The starting design is an 84-residue minibinder that lays its second helix along a largely helical surface of an SRPBCC family protein from Nitrososphaera sp., while its first helix reaches in from the side.

Target sequence: MAREKYEVVILAPAEKVFAHMDDINNVGWHMSAESSMPMMGSRLELEVIDDRKGIGAAYRWKGSVMGMVIDIQETVTKWIENKEKTWQTIGKPKMIVMSDYIMHLLLTPTERGTRVLFEIDYSLPKTPWGWIIGTLLARRYARWCIQRACEDTKSVLESHHL

Starting design: QHHRRDDDEDERLRRRRERRAEEVLRILAEIAQAVLRIFEALLRRAKGKNARIVQPIEVIVFVDLYMFYDTLKRRLRRLLRRAQ

The second helix meets a methionine-rich patch (target Met39, Met40, Met66 and Met68), a hydrophobic stretch from target Trp129 to Trp144, and charged residues including target Arg140, Arg148 and Asp152. All structures and effects here come from computational prediction and may not reflect real binding. Mutations are always in the binder, and each variant is built on the running best, initially the starting design.

Problem: Binder Phe62 packs against target Met40, Val65 and Met66, and Thr71 hydrogen-bonds to target Trp144. How does predicted binding shift, if at all, with p.Phe62Tyr/p.Thr71Ile?

Solution: It hardly shifts, so the running best stands. Tyr62 keeps both methionines, and Ile71 trades the hydrogen bond for packing on the same tryptophan, apparently an even exchange.

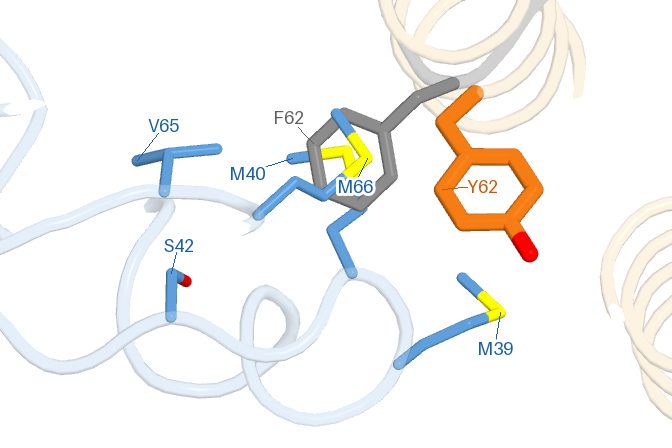
Here p.Phe62Tyr is shown near target Met40, Val65 and Met66, with the old side chain gray, the new one orange and target residues blue. Throughout, dashed lines are the polar contacts of just the one model drawn; a bond that most other predictions lack is treated as absent in the text.

Problem: Binder Arg52 makes a backbone hydrogen bond with target Trp129, while Leu65 has no consistent contact. Would p.Arg52Ile/p.Leu65Lys be worth keeping?

Solution: No, predicted binding declines, and the binder cannot be placed reliably. Lysine might disturb the binder's own packing, but the contacts leave the cause open.

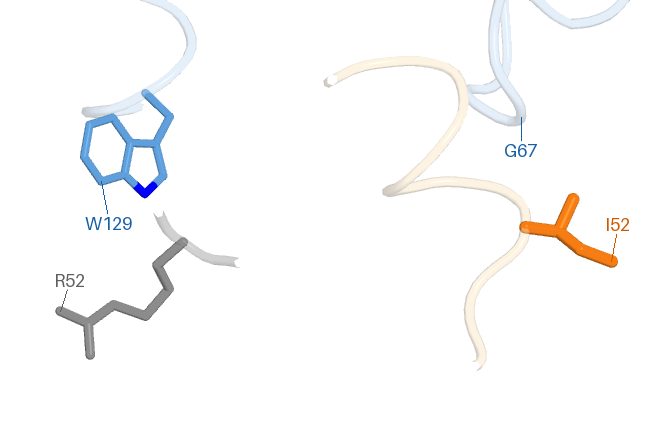
Overlaid on the earlier pose, p.Arg52Ile appears with target Gly67 and Trp129.

Problem: Binder Tyr69 rests on target Met39, and Arg77 has no regular partner. Does p.Tyr69Ile/p.Arg77Leu leave predicted binding better or worse than the running best?

Solution: Neither; it looks about equal, and the pair is dropped. Ile69 only grazes target Ser36 and Met40, and Leu77 finds no partner. New contacts from the first helix to target Met39 may compensate for the missing ring.

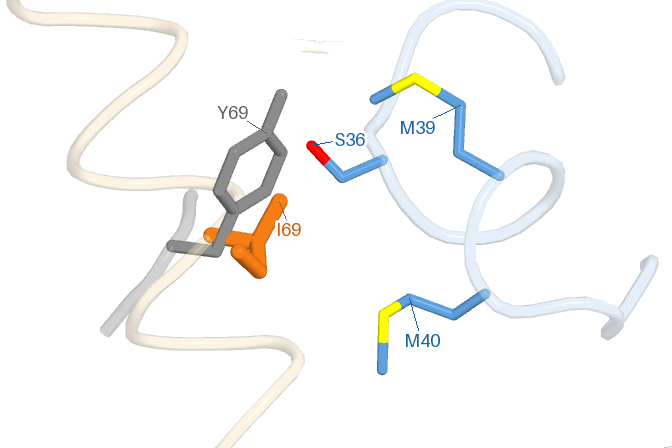
The mutation p.Tyr69Ile is drawn with target Ser36, Met39 and Met40.

Problem: Binder Val59 nestles among target Met66, Met68 and Ile133, while Asp70 touches target Trp144 and forms a salt bridge with Arg148. What is the likely effect of p.Val59Tyr/p.Asp70Ser?

Solution: Likely a loss in predicted binding, with no dependable pose. Tyrosine may be too bulky for the valine's niche, though serine could also contribute.

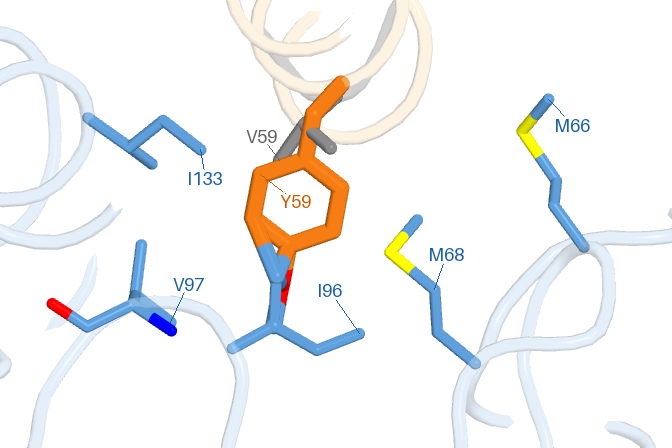
This view shows p.Val59Tyr among target Met66, Met68, Ile96 and Ile133.

Problem: Binder Asp70 pairs with target Arg148, and Lys73 brushes target Ser35 and Ser36. Which way does predicted binding move with p.Asp70Lys/p.Lys73Leu?

Solution: It moves downward, and the placement becomes uncertain. Lys70 would put positive charge near the target's arginine, a plausible penalty that cannot be separated from the effect of Leu73.

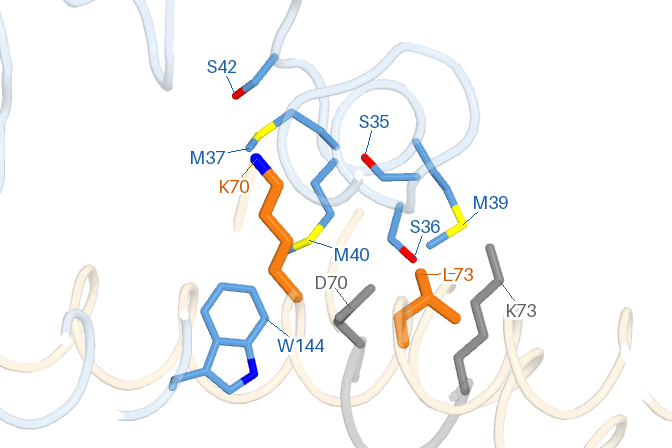
Superimposed on the earlier pose, p.Asp70Lys/p.Lys73Leu appears near target Ser35, Ser36 and Trp144.

Problem: Binder Met67 lies against target Arg140, Tyr141 and Trp144, and Arg81 hydrogen-bonds to target Ser155. Is p.Met67Lys/p.Arg81Lys worth adopting?

Solution: No, expected binding falls, and no convincing complex emerges. The change at 81 is conservative, so suspicion falls on burying a charge at 67, between aromatic rings and beside an arginine.

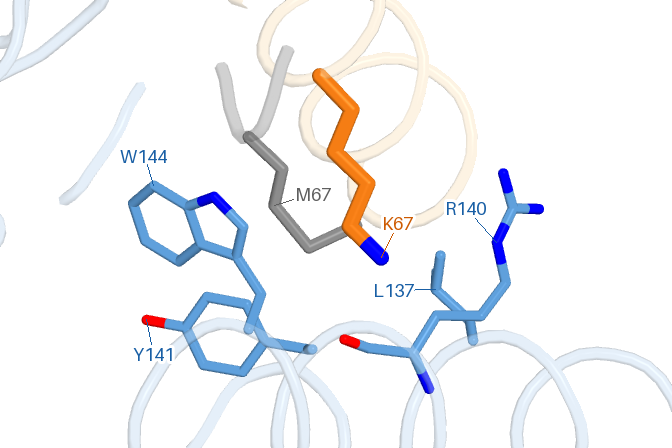
Target Leu137, Arg140, Tyr141 and Trp144 surround p.Met67Lys.

Problem: Binder Asp70 sits by target Trp144 and Arg148, whereas Arg77 makes no lasting contact. Is p.Asp70Gln/p.Arg77Tyr predicted to bind better or worse than the running best?

Solution: Worse, and without a trustworthy pose. Glutamine may be too long for this spot, although the tyrosine could be responsible instead.

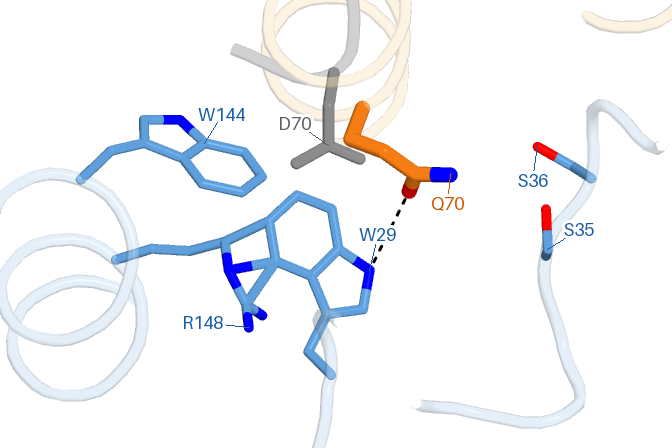
The mutation p.Asp70Gln is shown with target Ser35, Trp144 and Arg148.

Problem: Binder Phe62 covers target Met40 and Met66, and Met67 meets target Tyr141 and Trp144. What should we expect from p.Phe62Val/p.Met67Ile?

Solution: A loss in predicted binding, with the pose left unresolved. Both replacements are hydrophobic, but they branch close to the backbone, so they may lack the necessary reach and suit a helix less well.

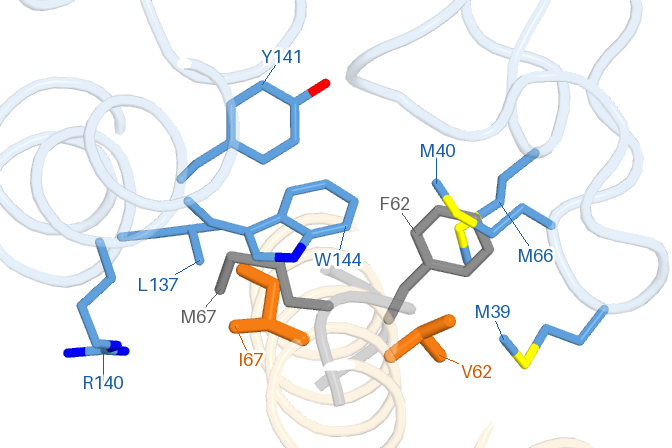
Here p.Phe62Val/p.Met67Ile is drawn with target Met40, Met66, Tyr141 and Trp144.

Problem: Binder Val63 touches target Leu137, and Asp64 forms a salt bridge with target Arg140. Does predicted binding shift with p.Val63Ile/p.Asp64Trp?

Solution: Not appreciably, so neither mutation stays. Ile63 adds target Val97 and Tyr141, and Trp64 lies against target Leu137 and Arg140. However, the binder repositions and loses packing on target Ile133 and Leu136, which may cancel those additions.

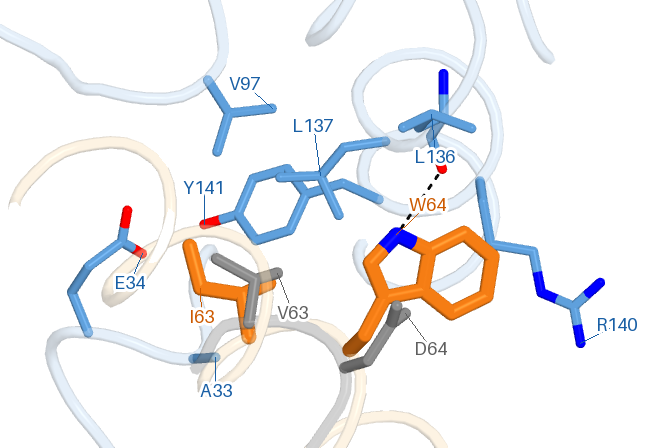
The pair p.Val63Ile/p.Asp64Trp appears beside target Val97, Leu137, Arg140 and Tyr141.

Problem: Binder Ile60 contacts target Leu136, and Tyr66 packs against target Ser36, Met40 and Trp144. Would p.Ile60Val/p.Tyr66Met earn a place?

Solution: Not especially; computed binding barely changes, and the running best remains. Val60 touches target Ile133 and Leu136, while the binder's new methionine keeps the tyrosine's partners, suggesting that hydrophobic bulk can substitute for the ring.

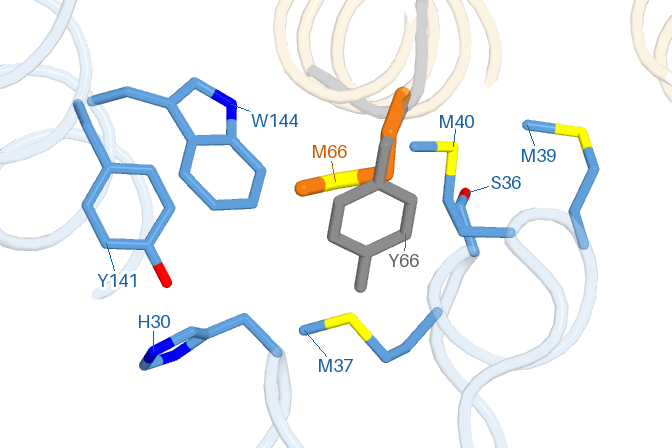
This close-up shows p.Tyr66Met with target Ser36, Met40 and Trp144.

Problem: Binder Met67 packs against target Arg140, Tyr141 and Trp144, while the terminal Gln84 has no steady partner. Does p.Met67Ala/p.Gln84Ser leave modelled binding better or worse?

Solution: Worse, with no reliable placement. Since position 84 lies outside the interface, the likelier cause is the gap alanine would leave beside the target's rings.

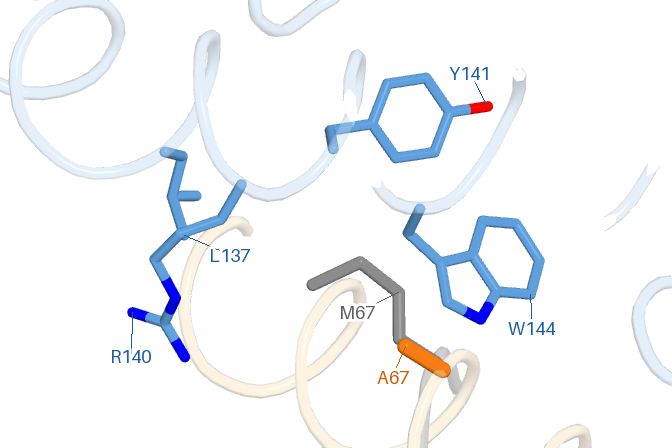
The mutation p.Met67Ala is drawn facing target Arg140, Tyr141 and Trp144.

Problem: Binder Val59 contacts target Met66, Met68 and Ile133, and Met67 contacts target Tyr141 and Trp144. What is the probable effect of p.Val59Glu/p.Met67Ser?

Solution: Probably a loss in predicted binding, and the pose is again uncertain. Both mutations put polar groups into hydrophobic surroundings, so either could be costly.

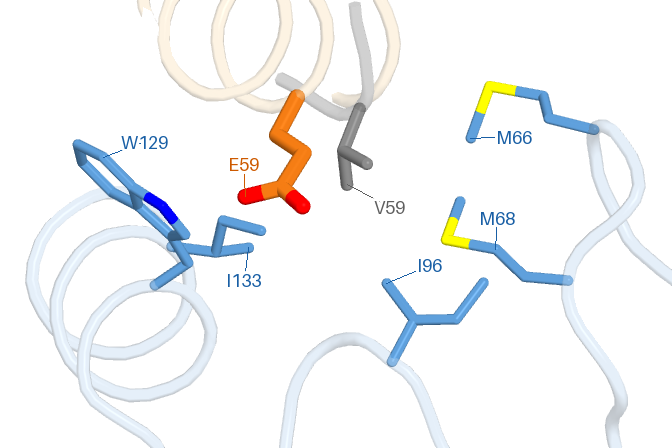
Laid onto the earlier pose, p.Val59Glu is shown near target Met66, Met68 and Ile133.

Problem: Binder Pro56 rests on target Trp129 and Ile133, and Arg78 skims target Glu151 and Ser155. How does predicted binding shift, if at all, with p.Pro56Val/p.Arg78Ala?

Solution: It shifts sharply upward, and this variant becomes the running best. Val56 keeps the proline's partners, Ala78 just brushes target Ser155, and binder Ile60 gains target Leu137. Such small contact changes hardly explain the gain. Replacing proline restores a backbone NH and may steady the helix, as may alanine, but neither mutation is tested alone.

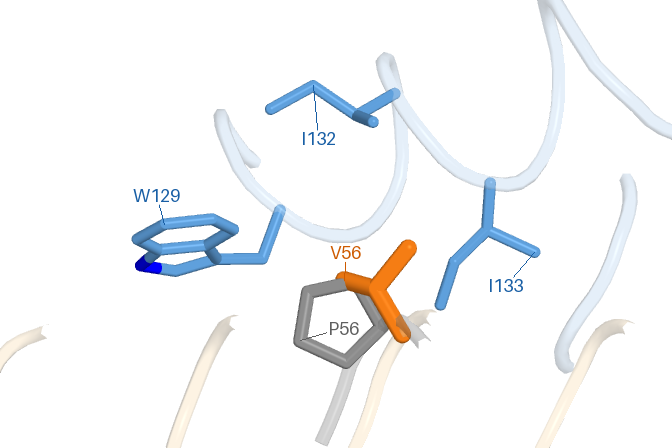
Target Trp129, Ile132 and Ile133 are drawn around p.Pro56Val.

Problem: In the running best, binder Lys73 grazes target Glu34, and Arg74 packs against target Arg148. Is p.Lys73Arg/p.Arg74Ser worth keeping?

Solution: Not really; predicted binding is about level, so it is set aside. Arg73 stays peripheral, while Ser74 hydrogen-bonds to target Arg148 and Asp152. A small polar residue seems adequate here.

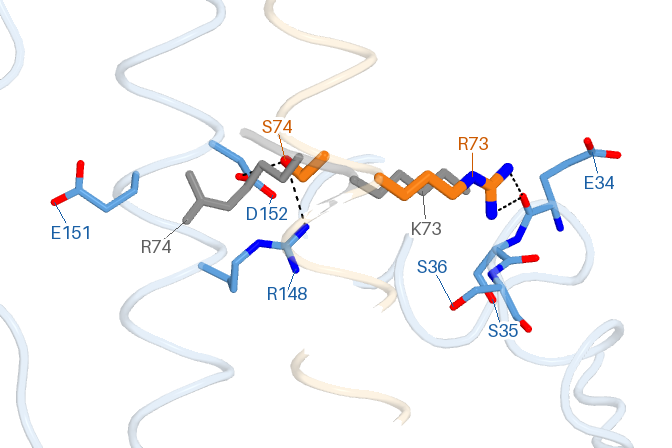
The pair p.Lys73Arg/p.Arg74Ser appears with target Glu34, Arg148 and Asp152.

Problem: Binder Phe62 packs on target Met40 and Met66, and Asp70 touches target Trp144 while pairing with Arg148. Is p.Phe62Met/p.Asp70Asn expected to bind better or worse than the running best?

Solution: Better, and both mutations carry forward. Met62 keeps both target methionines, perhaps fitting them more flexibly, and binder Gln55 gains target Met68. Asn70 stays on the tryptophan without the salt bridge, so aspartate's size and shape may matter more than its charge. The credit cannot be divided.

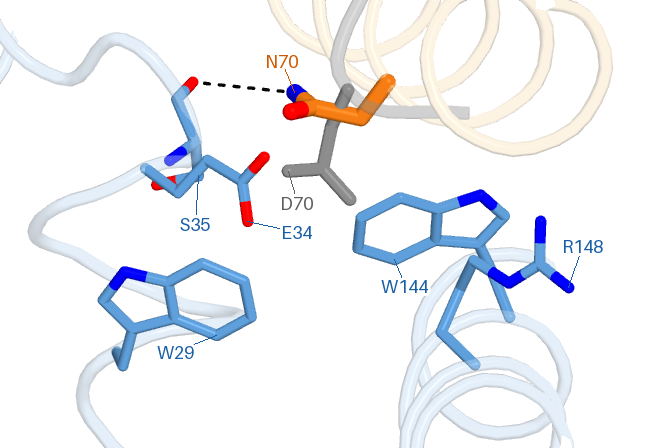
This view shows p.Asp70Asn near target Trp144 and Arg148.

Problem: Binder Val56 touches target Trp129 and Ile133. Tyr66 now hydrogen-bonds to the backbone of target Met31 and packs on Met37, Met40 and Trp144. What is the likely effect of p.Val56Phe/p.Tyr66His?

Solution: Likely a loss in predicted binding, so the pair is discarded. Phe56 leaves target Trp129 for Ile132, Ile133 and Leu136, while His66 keeps its packing but hydrogen-bonds to target Ser36 instead. Binder Ile53, Gln55 and Lys73 also lose contacts. The larger ring at 56 may unsettle the fit, or histidine may be too polar among methionines.

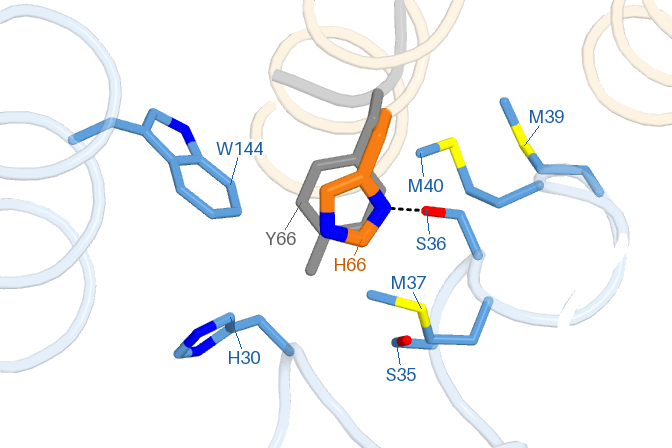
The mutation p.Tyr66His is shown with target Ser36, Met37, Met40 and Trp144.

Problem: Binder Gln55 packs on target Met68, and Arg74 now forms salt bridges with target Glu34 and Asp152. Which way does predicted binding go with p.Gln55Lys/p.Arg74Ser?

Solution: It goes upward, giving a new running best. Lys55 keeps target Met68 and adds a hydrogen bond to the backbone of target Met66. Ser74 touches target Arg148 and hydrogen-bonds to Asp152, and binder Arg81 gains target Ser159. The serine's earlier neutral showing hints that lysine helps, but the background and partner mutation differ.

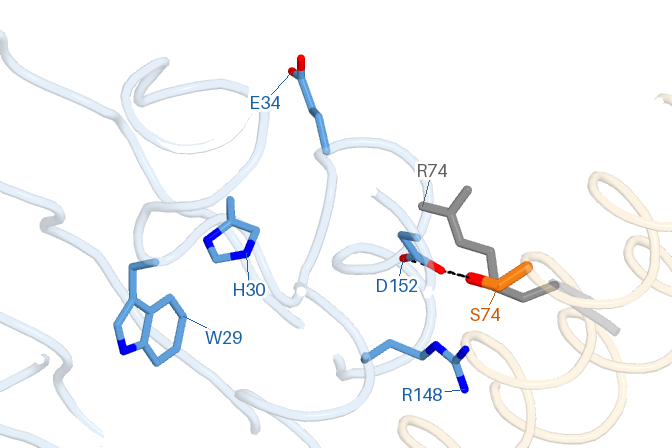
Here p.Arg74Ser is drawn with target Glu34, Arg148 and Asp152.

Problem: Binder Asp64 pairs with target Arg140, and Thr71 hydrogen-bonds to target Trp144. Would p.Asp64Asn/p.Thr71Asp be worth adopting?

Solution: Not especially; expected binding scarcely changes, and the running best holds. Asn64 hydrogen-bonds to target Arg140, while Asp71 keeps the tryptophan bond and forms a salt bridge with target Arg148. Trading one salt bridge for another, with some packing lost elsewhere, appears to balance out.

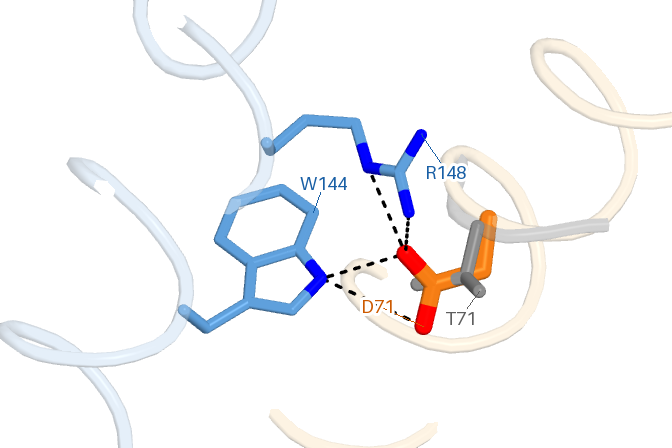
The mutation p.Thr71Asp appears beside target Trp144 and Arg148.

The best design overall carries p.Gln55Lys/p.Pro56Val/p.Phe62Met/p.Asp70Asn/p.Arg74Ser/p.Arg78Ala. It is predicted to bind far better than the start, with a confidently modelled interface.

Final design: QHHRRDDDEDERLRRRRERRAEEVLRILAEIAQAVLRIFEALLRRAKGKNARIVKVIEVIVMVDLYMFYNTLKSRLRALLRRAQ

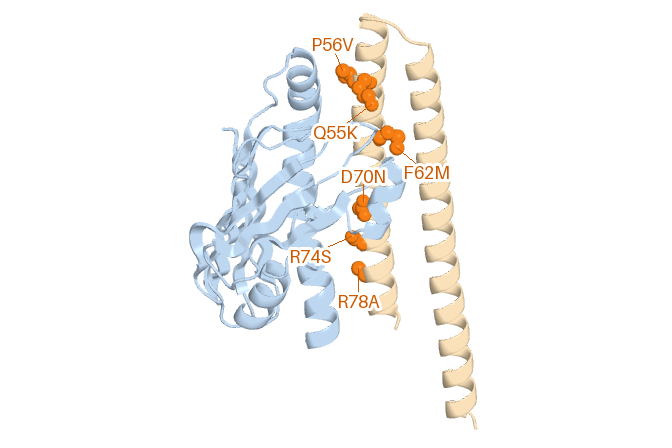
The final complex has the target in pale blue and the binder in pale orange, with side chains that differ from the start as orange spheres.

For this target, the predictions favor a proline-free contact helix with well-fitted hydrophobic side chains, though paired mutations make each preference an inference. Binder positions 56 and 59 suit valine, facing target Trp129 and Ile133 and the Met66/Met68 patch respectively. Positions 60 and 63 suit valine or isoleucine against target Leu136 and Leu137. Positions 62 and 66 need reach toward target Met40, with methionine and tyrosine in the best design. Met67, against target Tyr141 and Trp144, looks especially important, since every variant replacing it fares worse.

Around this core, the predictions favor Lys55 reaching the target backbone, Asn70 and Thr71 beside target Trp144, Ser74 by target Asp152, and alanine at the peripheral position 78. Individual salt bridges appear negotiable. The changes to avoid are bulk or charge at 59, a large ring at 56, a short branched residue at 62, histidine at 66, any of the tested replacements at 67, and serine, glutamine or lysine at 70.